Q: The target is a thioredoxin family protein from Fusobacterium: MWFKKKENCCSKTVSDSKITIHKKGIYVLGTGCTKCNLLEENMKQALTNLNIKEEIFHITDFDTIIKMGIISTPALIIDYKVVSSGNVLNKDECISLIKKQRGLQ

The starting binder is a nanobody, numbered sequentially along its chain: QVQLQESGGGLVQAGGSLRLSCAASGSLENFRYMGWYRQAPGKQRELVAVISKKASYEADSVKGRFTISRDNAKNTVYLQMDSLRPEDTAVYYCNARDKDYDGEQYWGQGTQVTVSS

Structure prediction before any mutation:
């Protein structure tokens, strides 16, 4: 069994020029296609559910990801803390993580 | 077919050093990263270190004692293990992730590292 698809199929949803590693915020890390898109979409739905208007940044540079100690992608950073790696969180899980990391009710 | 060949394992006294090597059958430029995992008896396999073209990471449990490095000319990745402890006893596996096949992983056969007290 083989695949011919490209590894970076989801990278077109995030421009590298928009990624700000030094800034507090929500970051999705990874170069996978379907899993990265699904995690980002679930995070968008979670933010909408919480009435938070906030941009999600996508880090695709693998050397940067490795320097953070992250090798299981997709990964999720909220406010400088890695809150998940190697998993595609559903909307409810995303809501819970945002609430926990930001002290929301 | 990518092949990974580990070497450098063996028996060493606590406080000693070993250098593991992982030779790849092709260019390291074909991989997104390479790394080392270890599995001690009765434990799950755990990440030890990983290296890409520009960056590296060593797990907290070995940081400061183990160093991963690569030699592109020899298509080889190294794990320098210093200040070895009995808890480092494990089978060490080389790992590589392909750039092109949705991150297909390749594994070596493993090399035994035994640290005696």
């Amino acid at each position: 069994m083989w695949f011919k698809k490209k590894e970076n199929c989801c990278s077109k949803t995030v421009s590298d020029s928009k990624i700000t590693i030094h800034k507090k915020g929500i970051y999705v890390l990874g170069t996978g296609c379907t899993k990265c898109n699904l995690l980002e979409e679930n995070m968008k739905q979670a933010l909408t559910n919480l009435n938070i208007k906030e941009e999600i940044f996508h880090i695709t540079d693998f050397d940067t990801i490795i320097k953070m100690g992250i090798i299981s992608t997709p990964a999720l950073i909220i406010d400088y803390k890695v809150v998940s790696s190697g998993n595609v969180l559903n909307k409810d899980e995303c809501i819970s993580l945002i609430k926990k990391q930001r002290g929301l009710q | 077919q990518v092949q990974l060949q580990e070497s450098g394992g063996g028996l060493v006294q606590a406080g000693g050093s070993l250098r593991l090597s992982c030779a790849a059958s092709g260019s390291l430029e074909n991989f997104r990263y390479m790394g080392w995992y270890r599995q001690a008896p009765g434990k799950q396999r755990e990440l030890v270190a990983v290296i890409s073209k520009k960056a590296s990471y060593e797990a907290d449990s070995v940081k400061g004692r183990f160093t991963i490095s690569r030699d592109n000319a020899k298509n080889t990745v190294y794990l320098q293990m210093d200040s070895l402890r009995p808890e480092d006893t494990a089978v060490y596996y080389c790992n590589a992730r392909d750039k092109d096949y949705d991150g297909e992983q390749y594994w070596g056969q493993g090399t035994q590292v035994t640290v005696s007290s």

A: None of these binders has been made or tested, so every structure and binding effect is a prediction.

Q: Does K54Y+S56I increase binding, decrease it or leave it unchanged?

A: Predicted binding decreases. Both replacements swap polar side chains in the binder's CDR2 for more hydrophobic ones. Neither this candidate nor the starting nanobody docks reliably, so contacts cannot explain the drop. The start remains the current lead.

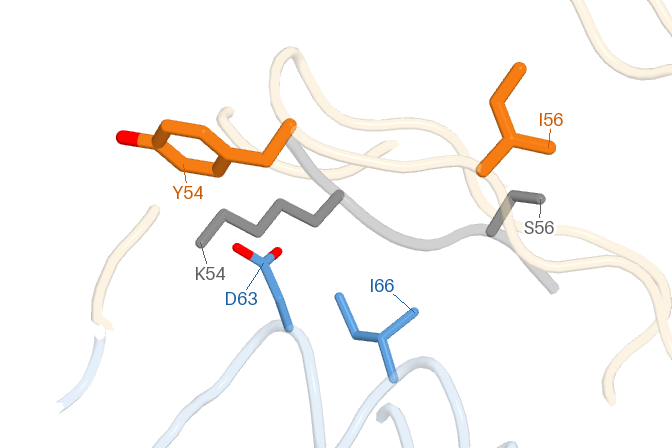
K54Y+S56I near target D63 and I66, with old side chains gray, new ones orange and target residues blue. Throughout, dashed lines are the polar contacts of just the one model drawn; the text follows the consensus of the predictions, so the two can differ.

Q: Is the S52D+Y57L version a better binder than the current lead?

A: No, it is predicted to be poorer. CDR2 gains a negative charge and trades an aromatic ring for leucine. With no dependable binding geometry, the cause is unclear.

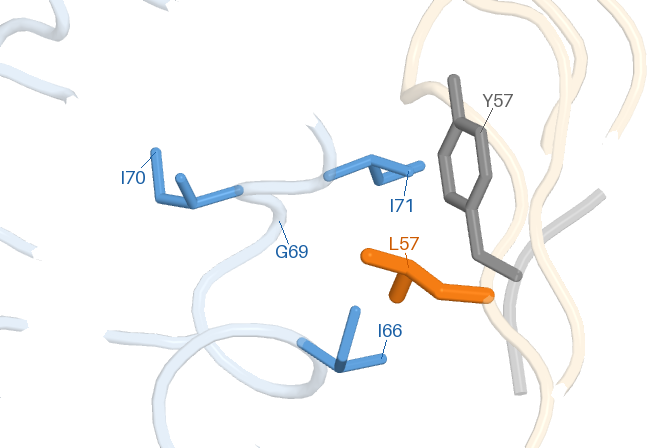
Y57L beside target I66, G69, I70 and I71.

Q: Would you expect R32W+Y33I to help the binder engage the target?

A: No, modelled engagement seems unaffected. CDR1 loses a positive charge and becomes more hydrophobic, but its placement remains uncertain. Neither replacement is kept.

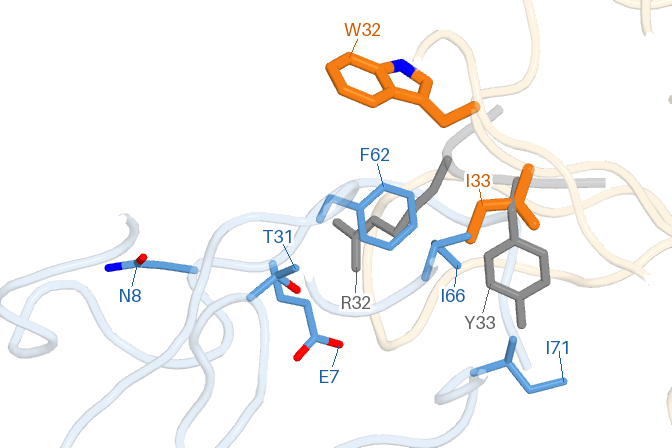
R32W+Y33I with target T31, F62, I66 and I71.

Q: Does Y57S+D102E give the target a stronger partner?

A: No, an equivalent one is predicted. Shrinking a CDR2 side chain and lengthening a CDR3 acid leaves the docking unresolved, so the start stays.

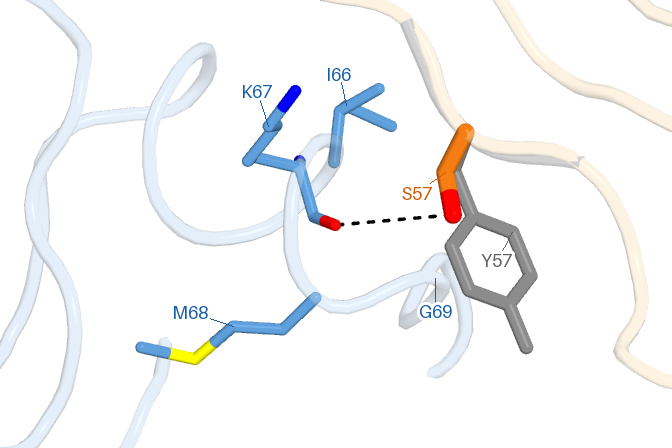
Y57S alongside target I66, K67, M68 and G69.

Q: Is Y57L+Y101D worth synthesizing if my goal is tighter binding?

A: Probably not; computed binding looks unchanged. CDR2 and CDR3 each lose a tyrosine, again without yielding a trustworthy complex, and the candidate is set aside.

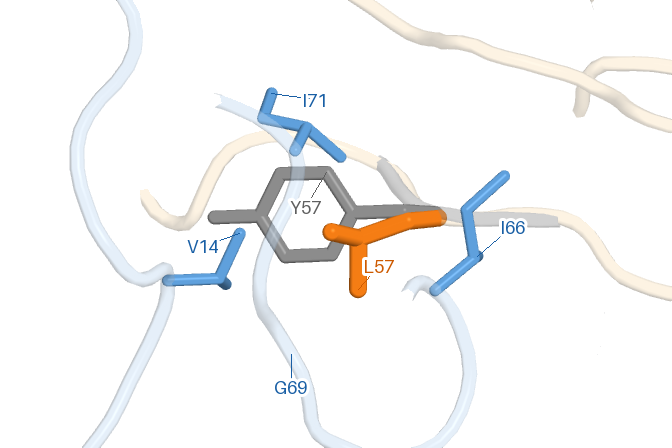
Y57L with target V14, I66, G69 and I71.

Q: How would you classify the effect of R32G+S52A on binding?

A: Predicted binding increases, and this becomes the current lead. A credible binding geometry now emerges: binder A52 rests against target F62 and D63, while binder G32 just grazes F62. The smaller residues may let the loops approach this helix, with alanine's methyl group suiting the phenyl ring, but neither replacement can be credited alone.

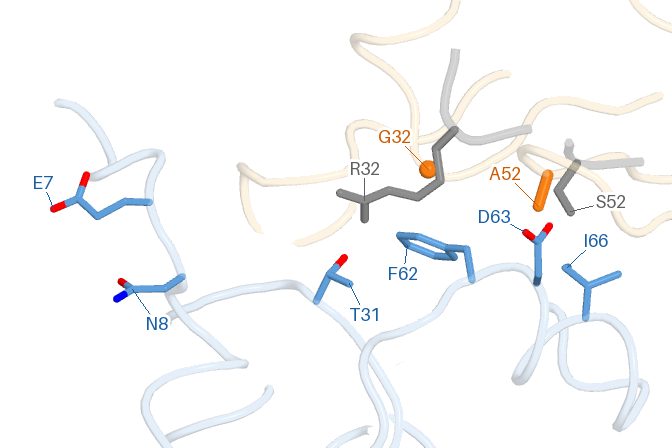
R32G+S52A near target T31, F62, D63 and I66.

Q: Does K53S+D102H make a better binder than this new lead?

A: No, a poorer one is expected. In the current lead, binder K53 hydrogen-bonds through its backbone to target D63. Binder D102 hydrogen-bonds to the backbone of target T34 and K35 and leans on K35. A carboxylate suits backbone NH groups, so losing it may hurt, but the candidate cannot be placed well enough to tell.

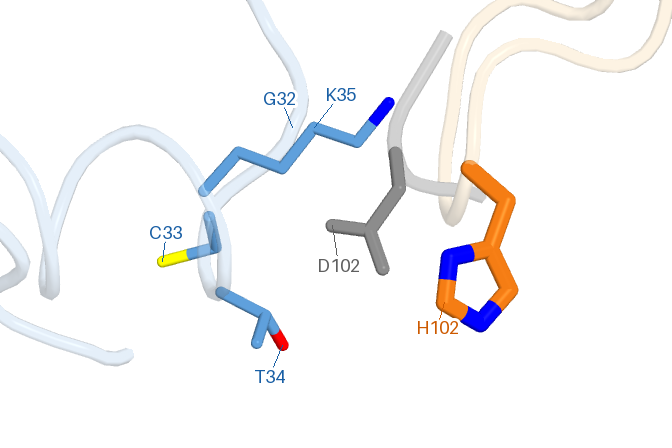
D102H beside target G32, C33, T34 and K35.

Q: Should Y57S+D102L help engagement?

A: No, it is predicted to hinder it. Serine removes the binder's ring lying against target G69, and leucine's side chain cannot hydrogen-bond to the backbone of target T34 and K35. Either could explain why the docking becomes uncertain.

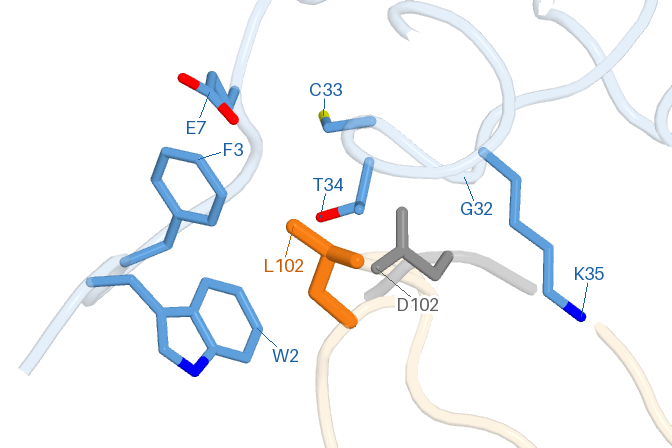
D102L with target W2, F3, T34 and K35.

Q: Would the target find a stronger partner in G32K+Y57L+Y101G+D102Y?

A: No, an equivalent one in the predictions, so the current lead stays. The binder shifts: its K32 lies against target F62 and hydrogen-bonds to T73, its L57 reaches target I66 as well as G69, and its G101 forms a backbone hydrogen bond with target T34. However, binder Y102 only brushes T34, lacking the aspartate's bonds, and binder Y33 loses its bond to the backbone of target I71. Gains and losses plausibly cancel.

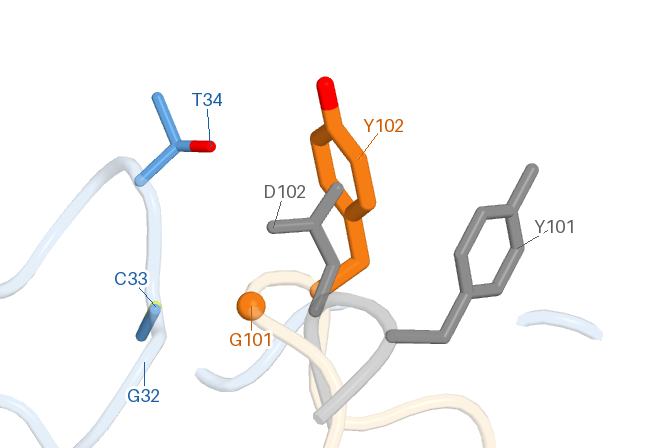
Y101G+D102Y near target G32, C33 and T34.

Q: For tighter binding, is K53H+A55K worth making?

A: No, it is expected to bind worse. Binder K53 and A55 both hydrogen-bond to target D63 through their backbones, and A55 nestles against target D63 and K67. Lysine at 55 could crowd that spot and repel K67, although the candidate has no reliable structure to confirm this.

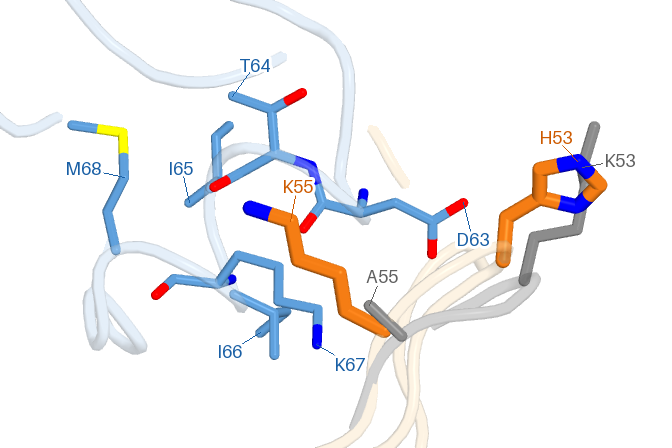
K53H+A55K alongside target D63, T64, I66 and K67.

Q: Is binding increased, decreased or unchanged with Y101H+G103D?

A: Increased, by prediction, making this the current lead. Binder Y101 rests on target K4, whereas H101 lightly touches target T31. Binder position 103 has no stable contact before or after. Elsewhere, binder D102 gains hydrogen bonds with T31, and binder Y57 takes over from Y33 in packing against target I71. The benefit may be indirect, through a resettling of CDR3.

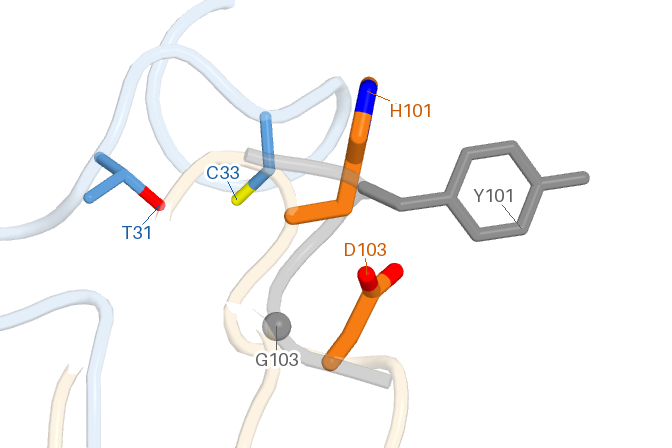
Y101H+G103D with target T31 and C33.

Q: Is the Y57L+D102H version better than the current lead?

A: No, it is modelled as a poorer binder. Binder position 57 trades contact with target I71 for G69. Binder H102 lies against target G30, T31 and F62 and still bonds to the T31 backbone, but lacks the aspartate's other hydrogen bonds to target T31 and T73. That thinner polar network may contribute.

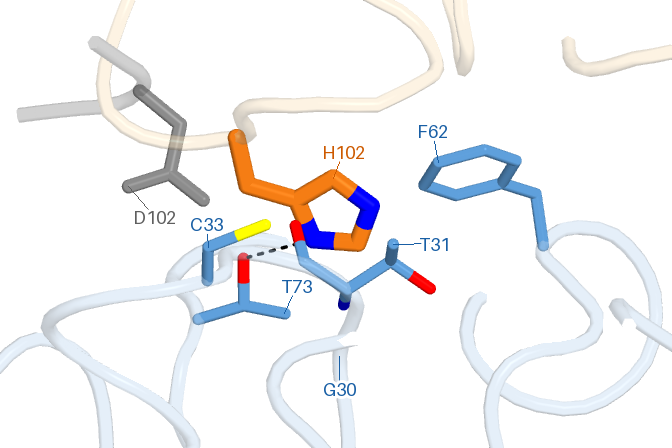
D102H among target G30, T31, F62 and T73.

Q: Do you expect A52M+K54Y to help the binder engage?

A: No, the predictions say it should hinder engagement. The nanobody docks differently: its M52 meets target I59 and F62 instead of F62 and D63. Its position 54 gives up the backbone bond to D63, contacting target H22, K23, Y27 and F57 instead. Bulkier side chains may prevent CDR2 from fitting around D63.

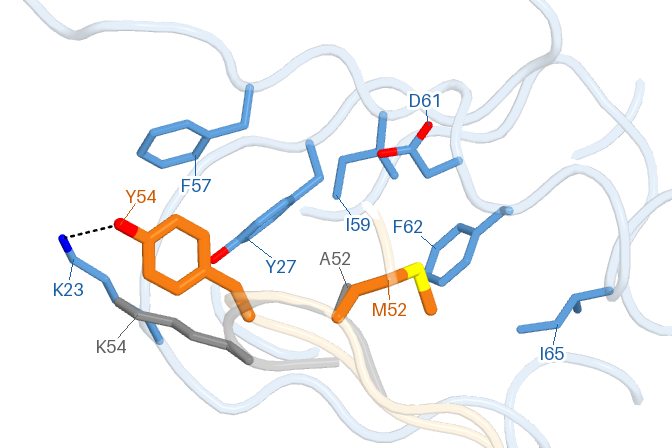
A52M+K54Y with target K23, Y27, F57, I59 and F62.

Q: Does H101G+D102Y offer the target a stronger partner?

A: No, a weaker one is predicted. Binder position 101 remains marginal at target T31. Binder Y102 merely skims target T34 and K35, abandoning the aspartate's contacts with target T31, F62 and T73. Packing against target I71 also passes from binder Y57 back to Y33. Tyrosine may be too large for the aspartate's niche.

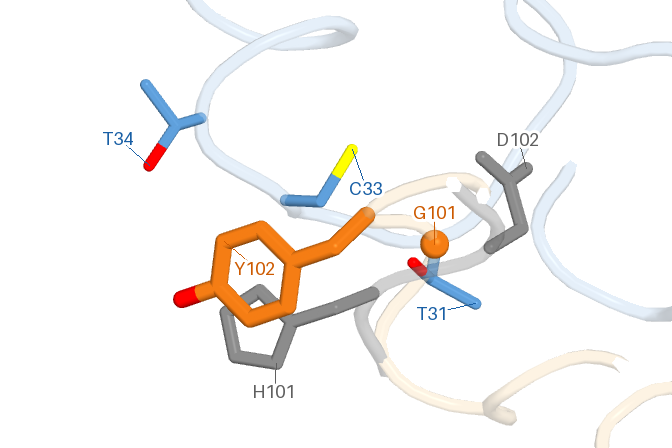
H101G+D102Y beside target T31, C33 and T34.

Q: Would Y33V+V50W+K53R+S56F be worth synthesizing for tighter binding?

A: No, it is predicted to bind far worse. In the current lead, binder Y33 covers target F62 and I66 and bonds to the I71 backbone, while binder V50 sits against I66 and I71. Binder K53 bonds through its backbone to target D63, and binder S56 grazes I66. Large rings at 50 and 56 may overfill this hydrophobic contact, but with four replacements and no credible docking, blame is uncertain.

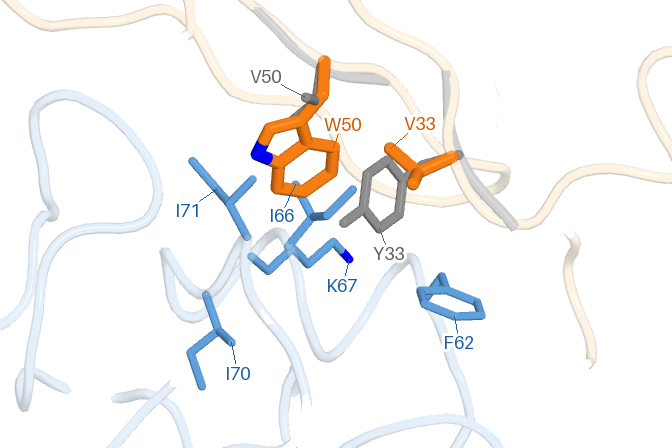
Y33V+V50W near target F62, I66, I70 and I71.

Q: Which way, if any, does Y33L+Y57L move binding?

A: Computed binding increases, and both leucines join the current lead. Binder L33 keeps contact with target F62 and I66 but loses the tyrosine's hydrogen bond to the backbone of target I71. Binder R97 now bonds to that backbone and rests against I71, while binder L57 touches target G69 as well as I71. Leucines suit this nonpolar patch and may leave room for the arginine.

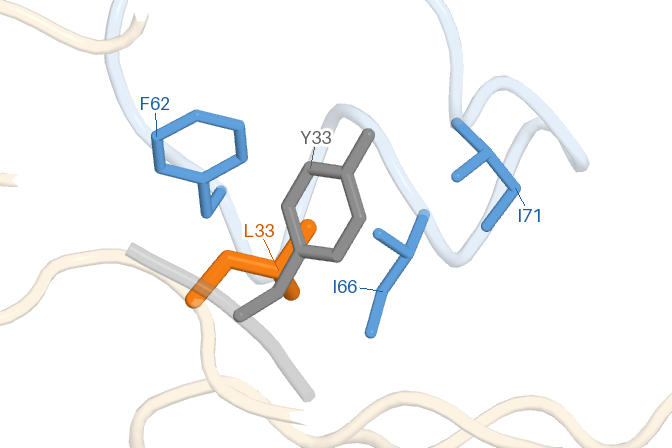
Y33L with target F62, I66 and I71.

Q: Does L28I+N30R+E58Y+D102H yield a better binder?

A: Yes, it is predicted to be better and becomes the current lead. Binder positions 28, 30 and 58 make no lasting target contact before or after. Like the aspartate, binder H102 fits against target G30, T31 and F62 and bonds through its backbone to T31. It drops the bonds to target G32 and T73 but adds one to the backbone of target T60.

Binder R97 picks up T73 and F62, binder H101 moves from target C33 to G32, and binder L57 and R97 stop packing against target I71. R97 taking over T73 may explain why histidine is accommodated here, though the other replacements could matter too.

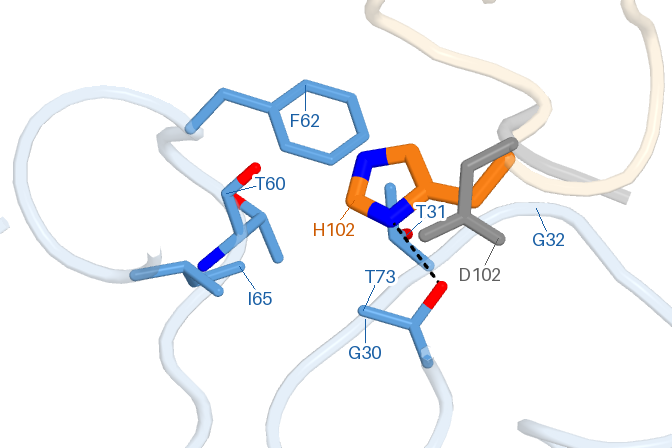
D102H among target G30, T31, T60, F62 and T73.

Q: Would G32A+K53S help this binder engage the target?

A: No, it is expected to hinder engagement. Binder A32 presses more fully on target F62 than glycine does, and binder S53 retains the backbone bond to target D63. Yet the binder shifts: its R97 loses target F62 and T73, and its H102 loses the bond to target T60. A small local gain may displace CDR3, and the current lead stays.

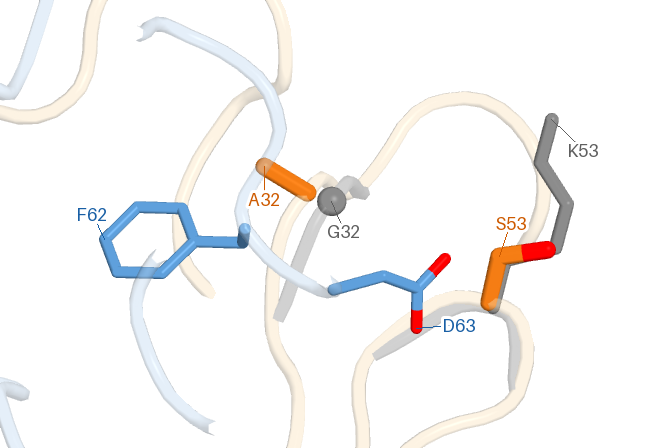
G32A+K53S beside target F62 and D63.

Q: Which design comes out best overall?

A: The one carrying L28I+N30R+R32G+Y33L+S52A+Y57L+E58Y+Y101H+D102H+G103D. It is predicted to bind far better than the start, with moderate confidence in its interface.

Its sequence is: QVQLQESGGGLVQAGGSLRLSCAASGSIERFGLMGWYRQAPGKQRELVAVIAKKASLYADSVKGRFTISRDNAKNTVYLQMDSLRPEDTAVYYCNARDKDHHDEQYWGQGTQVTVSS

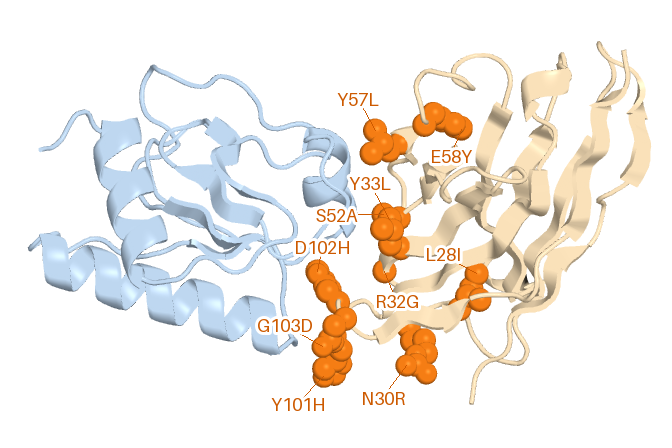
The whole final complex, with the target pale blue, the binder pale orange and side chains that differ from the start as orange spheres.

Q: What does this target want from a binder?

A: The predictions favor medium-sized aliphatic side chains over its hydrophobic patch: binder L33 on target F62 and I66, framework L47 on target I71, and binder L57 on target I66 and G69. They also favor a compact CDR2, with alanines at 52 and 55 and the backbone of 53 to 55 hydrogen-bonding to target D63.

In CDR3, they favor side chains that both pack and hydrogen-bond. Binder R97 reaches target F62, T73 and the I71 backbone, while position 102 takes aspartate or, in suitable surroundings, histidine beside target T31. Binder H101 and D103 add contacts with target G32 and C33.

Things to avoid appear to be extra bulk at binder positions 50 and 52 to 56, lysine facing target K67, and leucine or tyrosine at binder position 102. These cautions are inferences from combined replacements, and context matters: Y57L and D102H each appear in candidates predicted to bind worse as well as in the best design.